Designing a Minibinder for PTS Fructose Transporter Subunit IIA

How can a small helical protein cover a surface where greasy side chains lie among charged and polar ones? Burying the first kind is favorable, but burying the second without partners is costly. That is the problem posed by this site on PTS fructose transporter subunit IIA from Bacillota.

Target sequence: MSKIINENLIKLNLEADTREEVICELAKLIHSEGRLVSYQDYINEVFDREKKTSTGIGLGIAIPHGKCSAVKTPAVAFGRKKEGIKWDSMDGEPVKIVFLLAVPSDGESCNEHLRILAAISRRLLYEDFIEKLNTIESEKEIVELLQSVI

Starting binder, 93 residues: LHEIRRGFERVFRKLEEGDPEASPDIILELLKILFRAQRIRKEENSENVRQALKQIARDFIRELEQLAKRSSPEIALAIKYLIMMLEDFLDAN

This is the structural model for those sequences.
Amino acid sequence: MSKIINENLIKLNLEADTREEVICELAKLIHSEGRLVSYQDYINEVFDREKKTSTGIGLGIAIPHGKCSAVKTPAVAFGRKKEGIKWDSMDGEPVKIVFLLAVPSDGESCNEHLRILAAISRRLLYEDFIEKLNTIESEKEIVELLQSVI
Amino acid sequence: LHEIRRGFERVFRKLEEGDPEASPDIILELLKILFRAQRIRKEENSENVRQALKQIARDFIRELEQLAKRSSPEIALAIKYLIMMLEDFLDAN
Repeated sequence: MSKIINENLIKLNLEADTREEVICELAKLIHSEGRLVSYQDYINEVFDREKKTSTGIGLGIAIPHGKCSAVKTPAVAFGRKKEGIKWDSMDGEPVKIVFLLAVPSDGESCNEHLRILAAISRRLLYEDFIEKLNTIESEKEIVELLQSVI
Repeated sequence: LHEIRRGFERVFRKLEEGDPEASPDIILELLKILFRAQRIRKEENSENVRQALKQIARDFIRELEQLAKRSSPEIALAIKYLIMMLEDFLDAN
């Protein structure tokens, strides 16, 4: 089974300053890993989903995602920006942690999208997990943490 | 408190097992509910905070009931368990 997240899907110092640019920056990591058939179709789907309701869930976390036929293998990209990103979060706070999810939209893959998001969400119940996401400086350590979840 | 967190964990664990009728949006809505509740608990404890928490719990129950209607029987049952925990909170406070 492929690794849904690996060191090439981590960006501890996001360069982008806006929500849309961050999504693009993380989507480029996913595309470089060979996970996307079409980069543009994927980011358009993520943008379309984000327009319906913000994926900024509070406590500095956003989980942009899109169910898209342009995804051929599942991937999660993790990004961090300590300065914060304006994301229209429900608590009005800037986002510092971004999980970008790419999951195929074909029949068998629907459960994979739900599984990945649910697994991450179960850990987000715990403040020590969120604290680790904000403080770990090693890409290898972040990957080990997230691979133990996903 | 801890009981409500366990209720969310149960719902997320069931969703992790898969549900062909569920969309990822149900997980985001559950997370938004959870984080809204956590933020209020950390803020100023005034004479009105308890009534605000009760109203928020009632709003959560309404939202969860709507989510349960759109869910498979297994997920709806897990959501009902979470609803029961919120109702116990309202009765105790």

Every structure and outcome here comes from computation, not from an assay. Each candidate mutates the baseline, the best binder so far, and replaces it only if predicted to be better.

Candidate 1. Is Arg5Phe/Gly18Thr/Pro24Met predicted to improve, impair or maintain binding? Result: It likely improves binding greatly. In binder helix 2, Pro24 touches only the target's His113, whereas the longer Met24 also reaches His65, Leu114 and Leu117. Phe5 gives up arginine's contacts with target Leu125 and Tyr126, Thr18 makes no lasting contact, and the binder shifts position. Better hydrophobic coverage at 24 is a plausible cause, though this candidate does not isolate it. All three mutations carry forward.

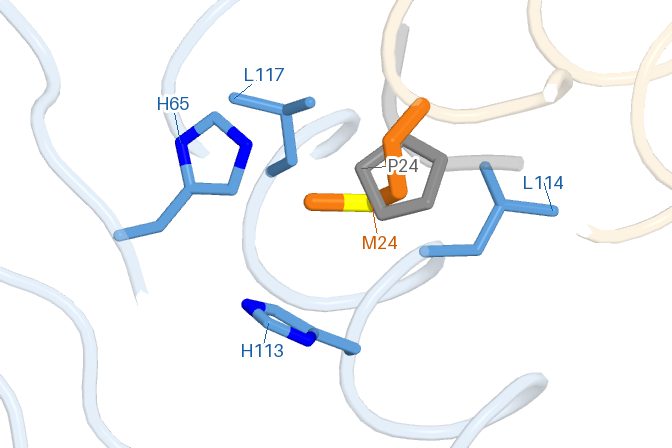
Pro24Met is shown with the old side chain in gray, the new one in orange, and target His65, His113, Leu114 and Leu117 in blue. Only one of the repeated predictions is pictured each time, with dashes for its possible hydrogen bonds; the discussion ignores those that don't recur across predictions.

Candidate 2. Does Gln38Glu/Met85Arg/Ala92Asp impair predicted binding? Result: Yes, severely, and no reliable complex emerges. In the baseline, Gln38 hydrogen-bonds to the backbone of target Leu125, while Met85 and Ala92 in binder helix 4 rest against target Ser121 and Tyr126. Each mutation charges a neutral contact, which may be costly to bury.

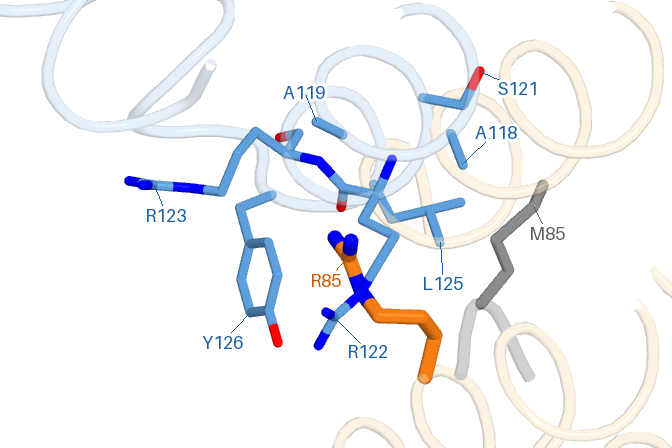
Met85Arg is laid onto the baseline pose near target Ser121, Arg122 and Leu125.

Candidate 3. Is Ser23Lys/Asp25Leu/Phe35Tyr expected to bind worse than the baseline? Result: Yes, far worse, with no dependable pose. Ser23 normally touches target Leu114, Asp25 forms a salt bridge with Arg49, and Phe35 covers Ile57, Gly58, Leu59, Leu124 and Leu125. Leucine cannot keep that salt bridge, and tyrosine brings a hydroxyl to a greasy patch. Any of the three mutations could contribute.

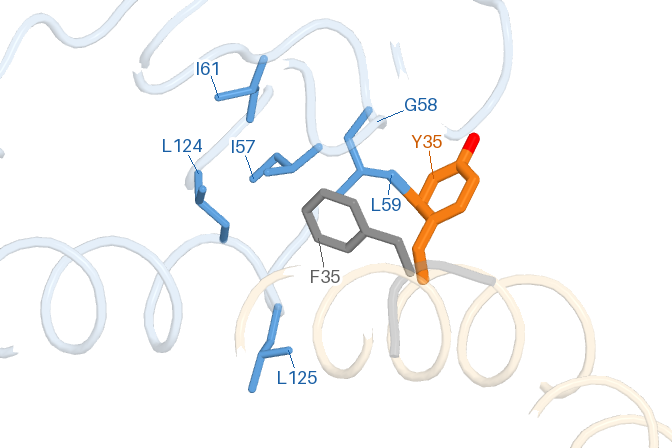
Phe35Tyr is shown with target Ile57, Leu59, Leu124 and Leu125.

Candidate 4. How is Met24Glu/Asp25Glu/Ala92Gly predicted to bind relative to the baseline? Result: Much more weakly. Glu24 gains a salt bridge to target Arg49 and a hydrogen bond to His65, but abandons Leu114 and Leu117. Glu25 loses aspartate's bridge to target Arg49, Gly92 leaves Tyr126, and the pose shifts. The new polar bonds apparently cannot repay these losses.

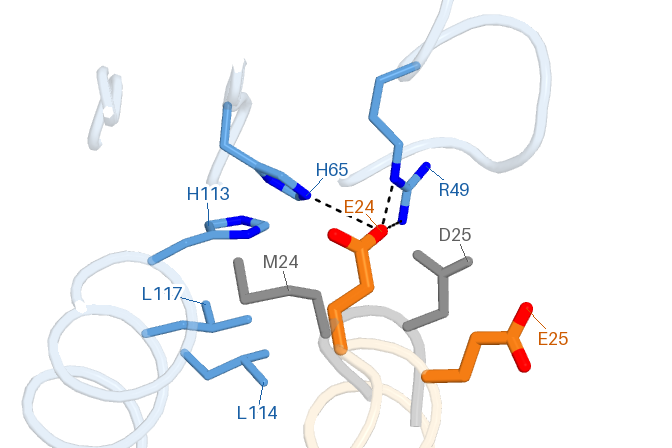
Met24Glu and Asp25Glu appear with target Arg49, His65, Leu114 and Leu117.

Candidate 5. Might Lys32Arg/Arg39Lys/Tyr81Pro make a weaker binder? Result: Yes, a far weaker one is predicted. Arg32 preserves lysine's contacts with target Ser54, Ile57 and Met90, and Lys39 loses only a marginal contact with Asp91. Tyr81 lies across target Leu114, Arg115 and Ala118, whereas Pro81 merely grazes Ala118. Proline is the chief suspect, since it both removes the ring and tends to disrupt a helix.

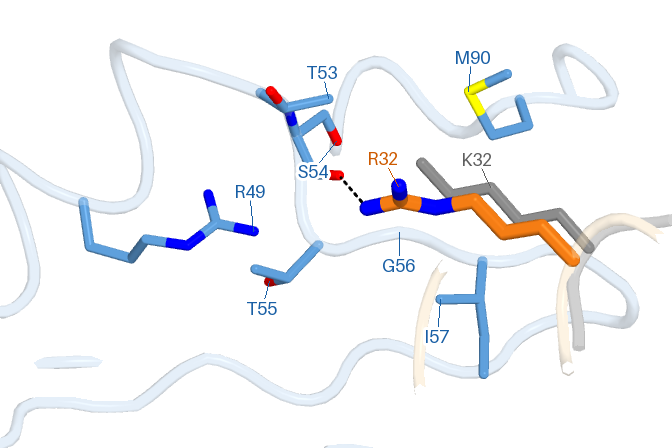
Lys32Arg is shown beside target Ser54, Ile57 and Met90.

Candidate 6. Is Leu28Phe/Lys42Gln/Ala78Ser likely to improve, impair or maintain binding? Result: It likely maintains binding, and the baseline stays. Phe28 trades leucine's contact with target Leu117 for Thr55, Ile57 and Ile63. Gln42 turns a salt bridge with target Glu127 into a hydrogen bond, while binder Arg41 picks up a bridge to that glutamate. Ser78, like alanine, just brushes target Leu114. Gains and losses seem to balance.

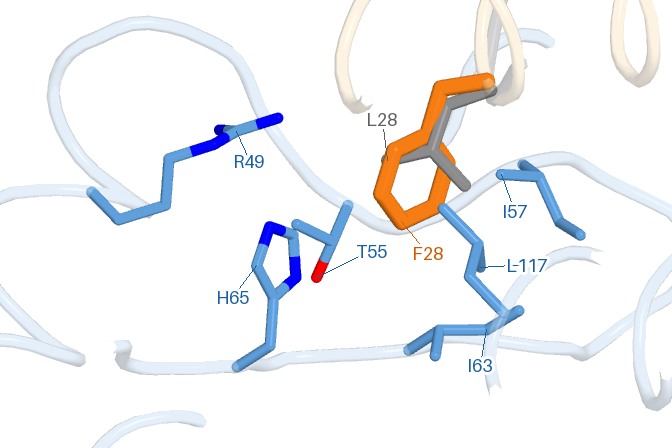
Leu28Phe appears among target Thr55, Ile57, Ile63 and Leu117.

Candidate 7. Does Gln38Leu/Leu77Phe/Tyr81Lys impair binding in the prediction? Result: Yes, greatly. Leu38 touches target Leu125 but cannot make glutamine's backbone hydrogen bond. Phe77 keeps target Leu114 and loses Asn111, while Lys81 retains only Ala118. Both replacements of Tyr81 shrink its footprint, suggesting that the broad ring matters, though neither comes alone.

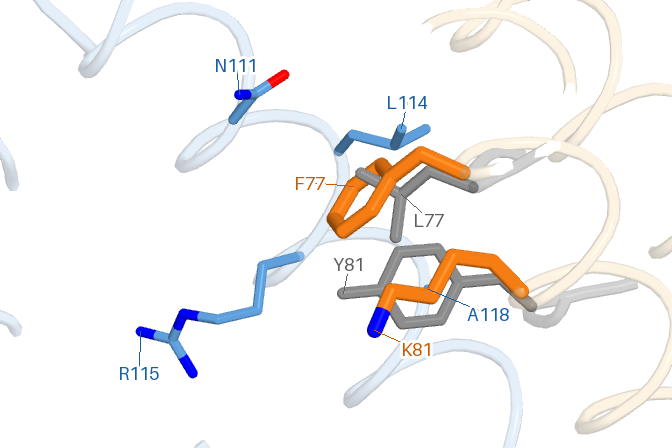
Tyr81Lys and Leu77Phe are shown with target Asn111, Leu114, Arg115 and Ala118.

Candidate 8. Is Met24Pro predicted to be worse than the baseline? Result: Yes, far worse, and the complex can no longer be placed reliably. This lone reversion removes the side chain spanning target His65, His113, Leu114 and Leu117. It shows that the baseline depends on Met24, probably because proline is too compact to cover the two leucines.

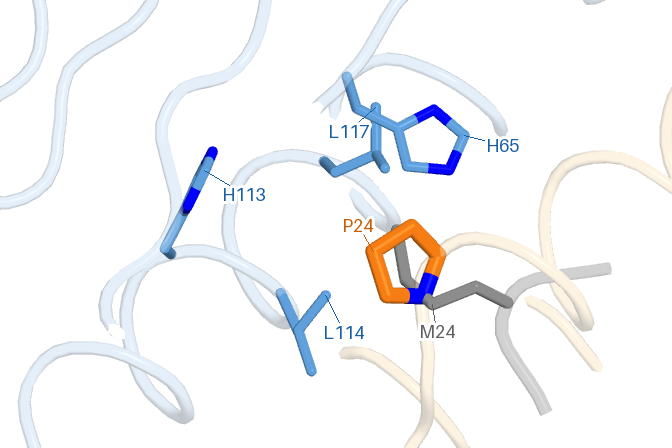
Met24Pro appears with target His65, His113, Leu114 and Leu117.

Candidate 9. How does the modelled binding of Ile56Met compare with the baseline? Result: It is much weaker, with no trustworthy pose. Ile56 sits in binder helix 3 and has no persistent target contact, so the interface does not explain the loss. Methionine may disturb the binder's own packing.

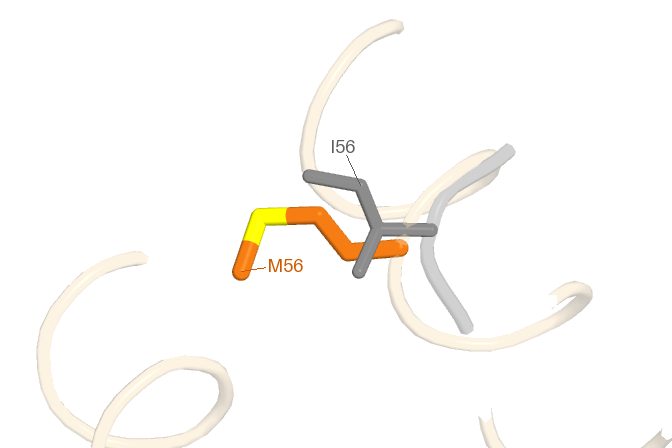
Ile56Met is laid onto the baseline pose, with no target residue close enough to draw.

Candidate 10. Would Met24Leu make this a weaker binder? Result: Not weaker; it is predicted to be stronger. Leu24 drops target His65 but keeps His113, Leu114 and Leu117. Leucine is less flexible than methionine and may cover this hydrophobic patch at a smaller entropic cost. Leu24 joins the baseline.

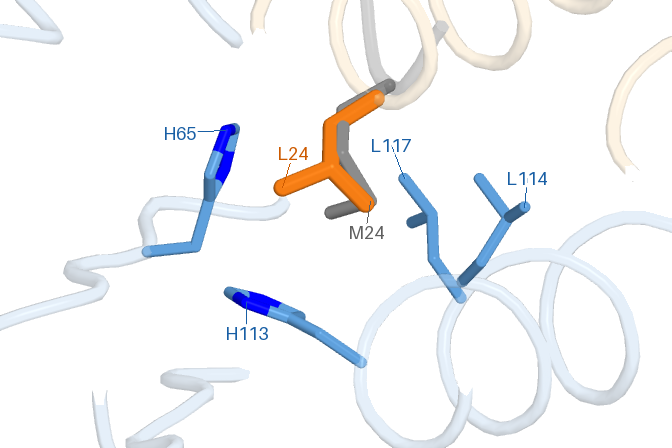
Met24Leu is shown with target His65, His113, Leu114 and Leu117.

Candidate 11. Should Thr18Gly/Ala22Lys/Ala52Arg improve, impair or maintain binding? Result: It likely improves binding. None of these positions, in a binder loop, helix 2 and helix 3 respectively, holds a target contact before or after. The contacts therefore leave the gain unexplained. All three mutations carry forward, restoring the original Gly18.

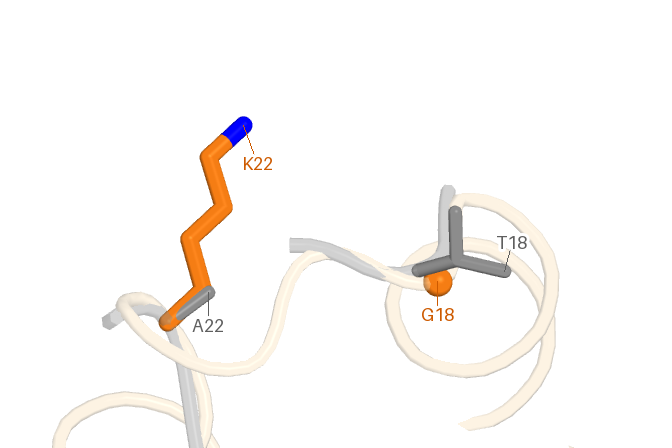
Ala22Lys and Thr18Gly are shown, with no target residue near enough to draw.

Candidate 12. Does Leu31Asp/Phe35Tyr/Arg39Lys impair computed binding? Result: Yes, severely, leaving no credible pose. Leu31 ordinarily nestles against target Ile57, Ser121 and Leu125, beside the patch under Phe35, while Arg39 only skims Asp91. A carboxylate in such greasy surroundings is the likeliest problem, although the other mutations may add to it.

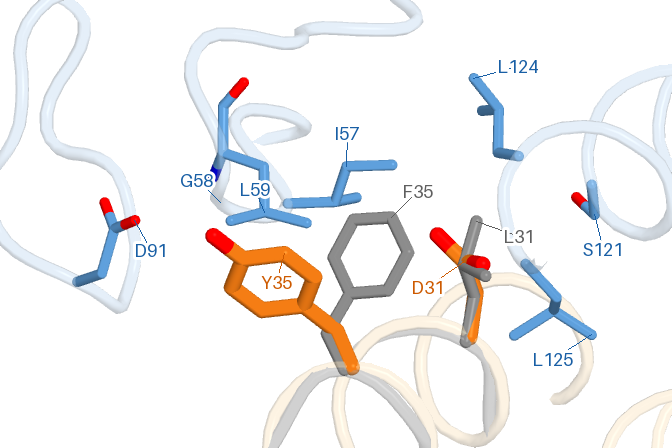
Phe35Tyr and Leu31Asp are laid onto the baseline pose near target Ile57, Ser121, Leu124 and Leu125.

Candidate 13. Is Asp25Ser/Leu31Tyr/Met84Leu expected to bind worse? Result: Yes, far worse. Ser25 loses the bridge to target Arg49, while Leu84 keeps methionine's contact with Arg122. Tyr31 retains leucine's partners and adds a backbone hydrogen bond to target Leu124. However, binder Leu28 loses target Ile63, and binder Lys32 and Phe35 lose Ile57. The larger ring may displace its neighbors, but the missing salt bridge could matter too.

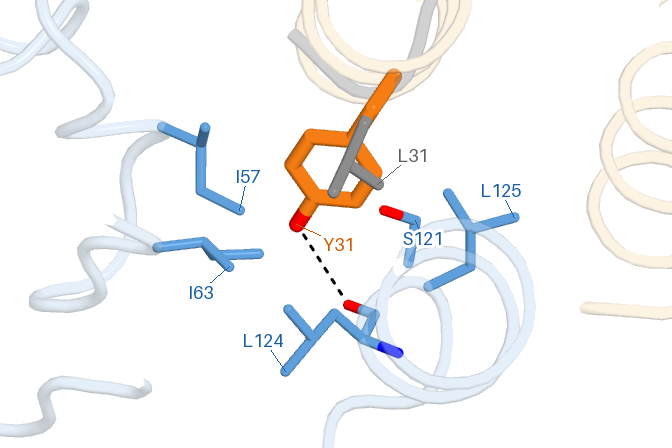
Leu31Tyr appears among target Ile57, Ser121, Leu124 and Leu125.

Candidate 14. How is Ser23Asn/Lys32Arg/Leu77Tyr predicted to bind beside the baseline? Result: About as well, so the baseline stays. Asn23 meets target Leu114 more fully than serine does, and Tyr77 keeps Asn111 and Leu114. Arg32 preserves lysine's contacts, though it nears the like-charged target Arg49. This apparent tolerance for Arg32 strengthens the suspicion against Pro81 in candidate 5.

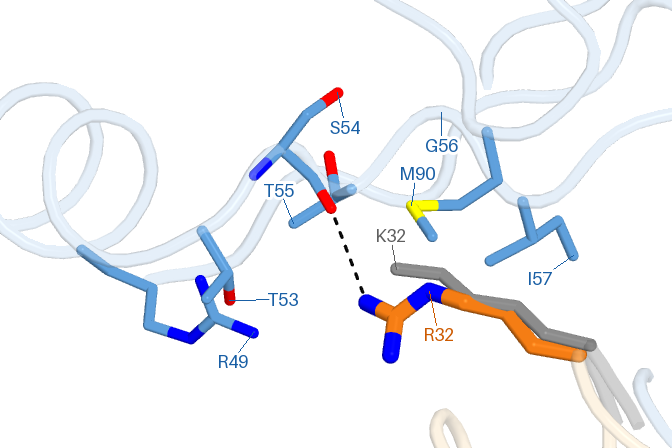
Lys32Arg is shown with target Arg49, Ser54, Ile57 and Met90.

Candidate 15. Might Leu34Phe/Ala78Tyr/Asp88Tyr weaken binding? Result: Yes, the predicted loss is large, and no convincing complex forms. In the baseline, Leu34 touches target Leu125 and Ala78 grazes Leu114. Asp88 makes a salt bridge to target Arg122 and a hydrogen bond to Tyr126. Tyrosine cannot supply that charge, and three added rings may cause crowding.

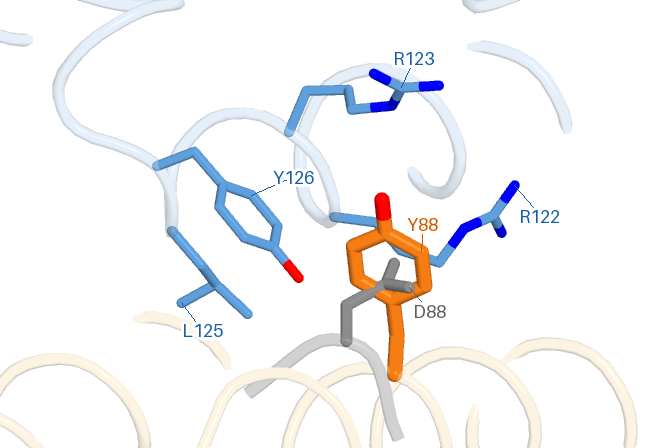
Asp88Tyr appears beside target Arg122, Leu125 and Tyr126.

Candidate 16. Is Leu34Met/Phe35Tyr/Gln38Val predicted to improve, impair or maintain binding? Result: It likely impairs binding. Met34 still touches target Leu125, and Tyr35 keeps phenylalanine's partners while adding a backbone hydrogen bond to Leu124. Val38 loses glutamine's bond to target Leu125, a possible cause of the decline. The pose survives here, so Tyr35 alone probably does not explain the lost poses of candidates 3 and 12.

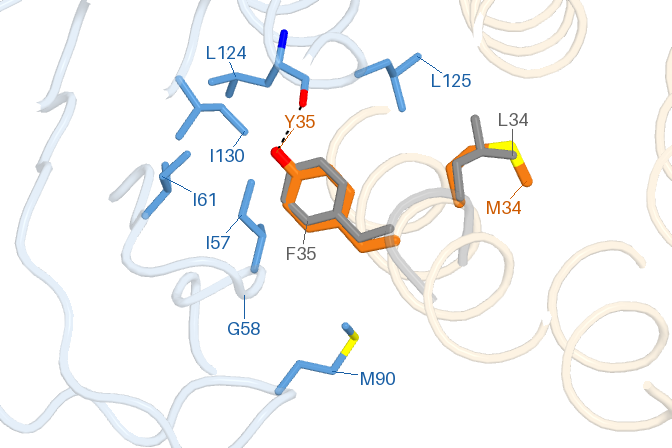
Phe35Tyr and Leu34Met are shown with target Ile57, Leu124 and Leu125.

The best design overall is candidate 11, which differs from the start by Arg5Phe/Ala22Lys/Pro24Leu/Ala52Arg. It is predicted to bind far better than the start, through a confidently modelled interface on binder helices 2 and 4.

Final sequence: LHEIFRGFERVFRKLEEGDPEKSLDIILELLKILFRAQRIRKEENSENVRQRLKQIARDFIRELEQLAKRSSPEIALAIKYLIMMLEDFLDAN

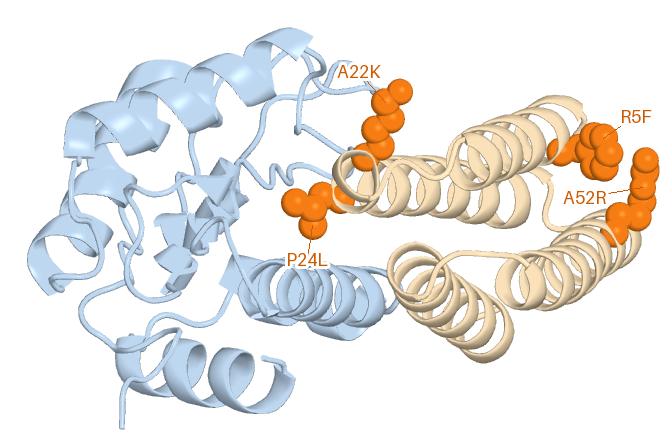
The final complex shows the target in pale blue, the binder in pale orange and the side chains that differ from the start as orange spheres.

What does this target want from a binder? The predictions favor a hydrophobic stripe along helix 2. The firmest evidence is at position 24, over target Leu114 and Leu117, where leucine beats methionine and methionine beats proline. Binder Ile27, Leu28, Leu31, Leu34 and Phe35 extend the stripe toward target Ile57 and Leu125, while Tyr81 in helix 4 covers target Leu114, Arg115 and Ala118.

Around this core, the predictions favor keeping binder Asp25 paired with target Arg49, binder Asp88 with target Arg122 and Tyr126, and binder Gln38 with the backbone of target Leu125. Positions 28, 32, 42 and 77 appear more forgiving. The predictions disfavor charge at 24, 31 or 85, extra bulk at 31, proline at 24 or 81, and methionine at 56. Except for proline at 24 and methionine at 56, these warnings rest on combined mutations and remain inferences.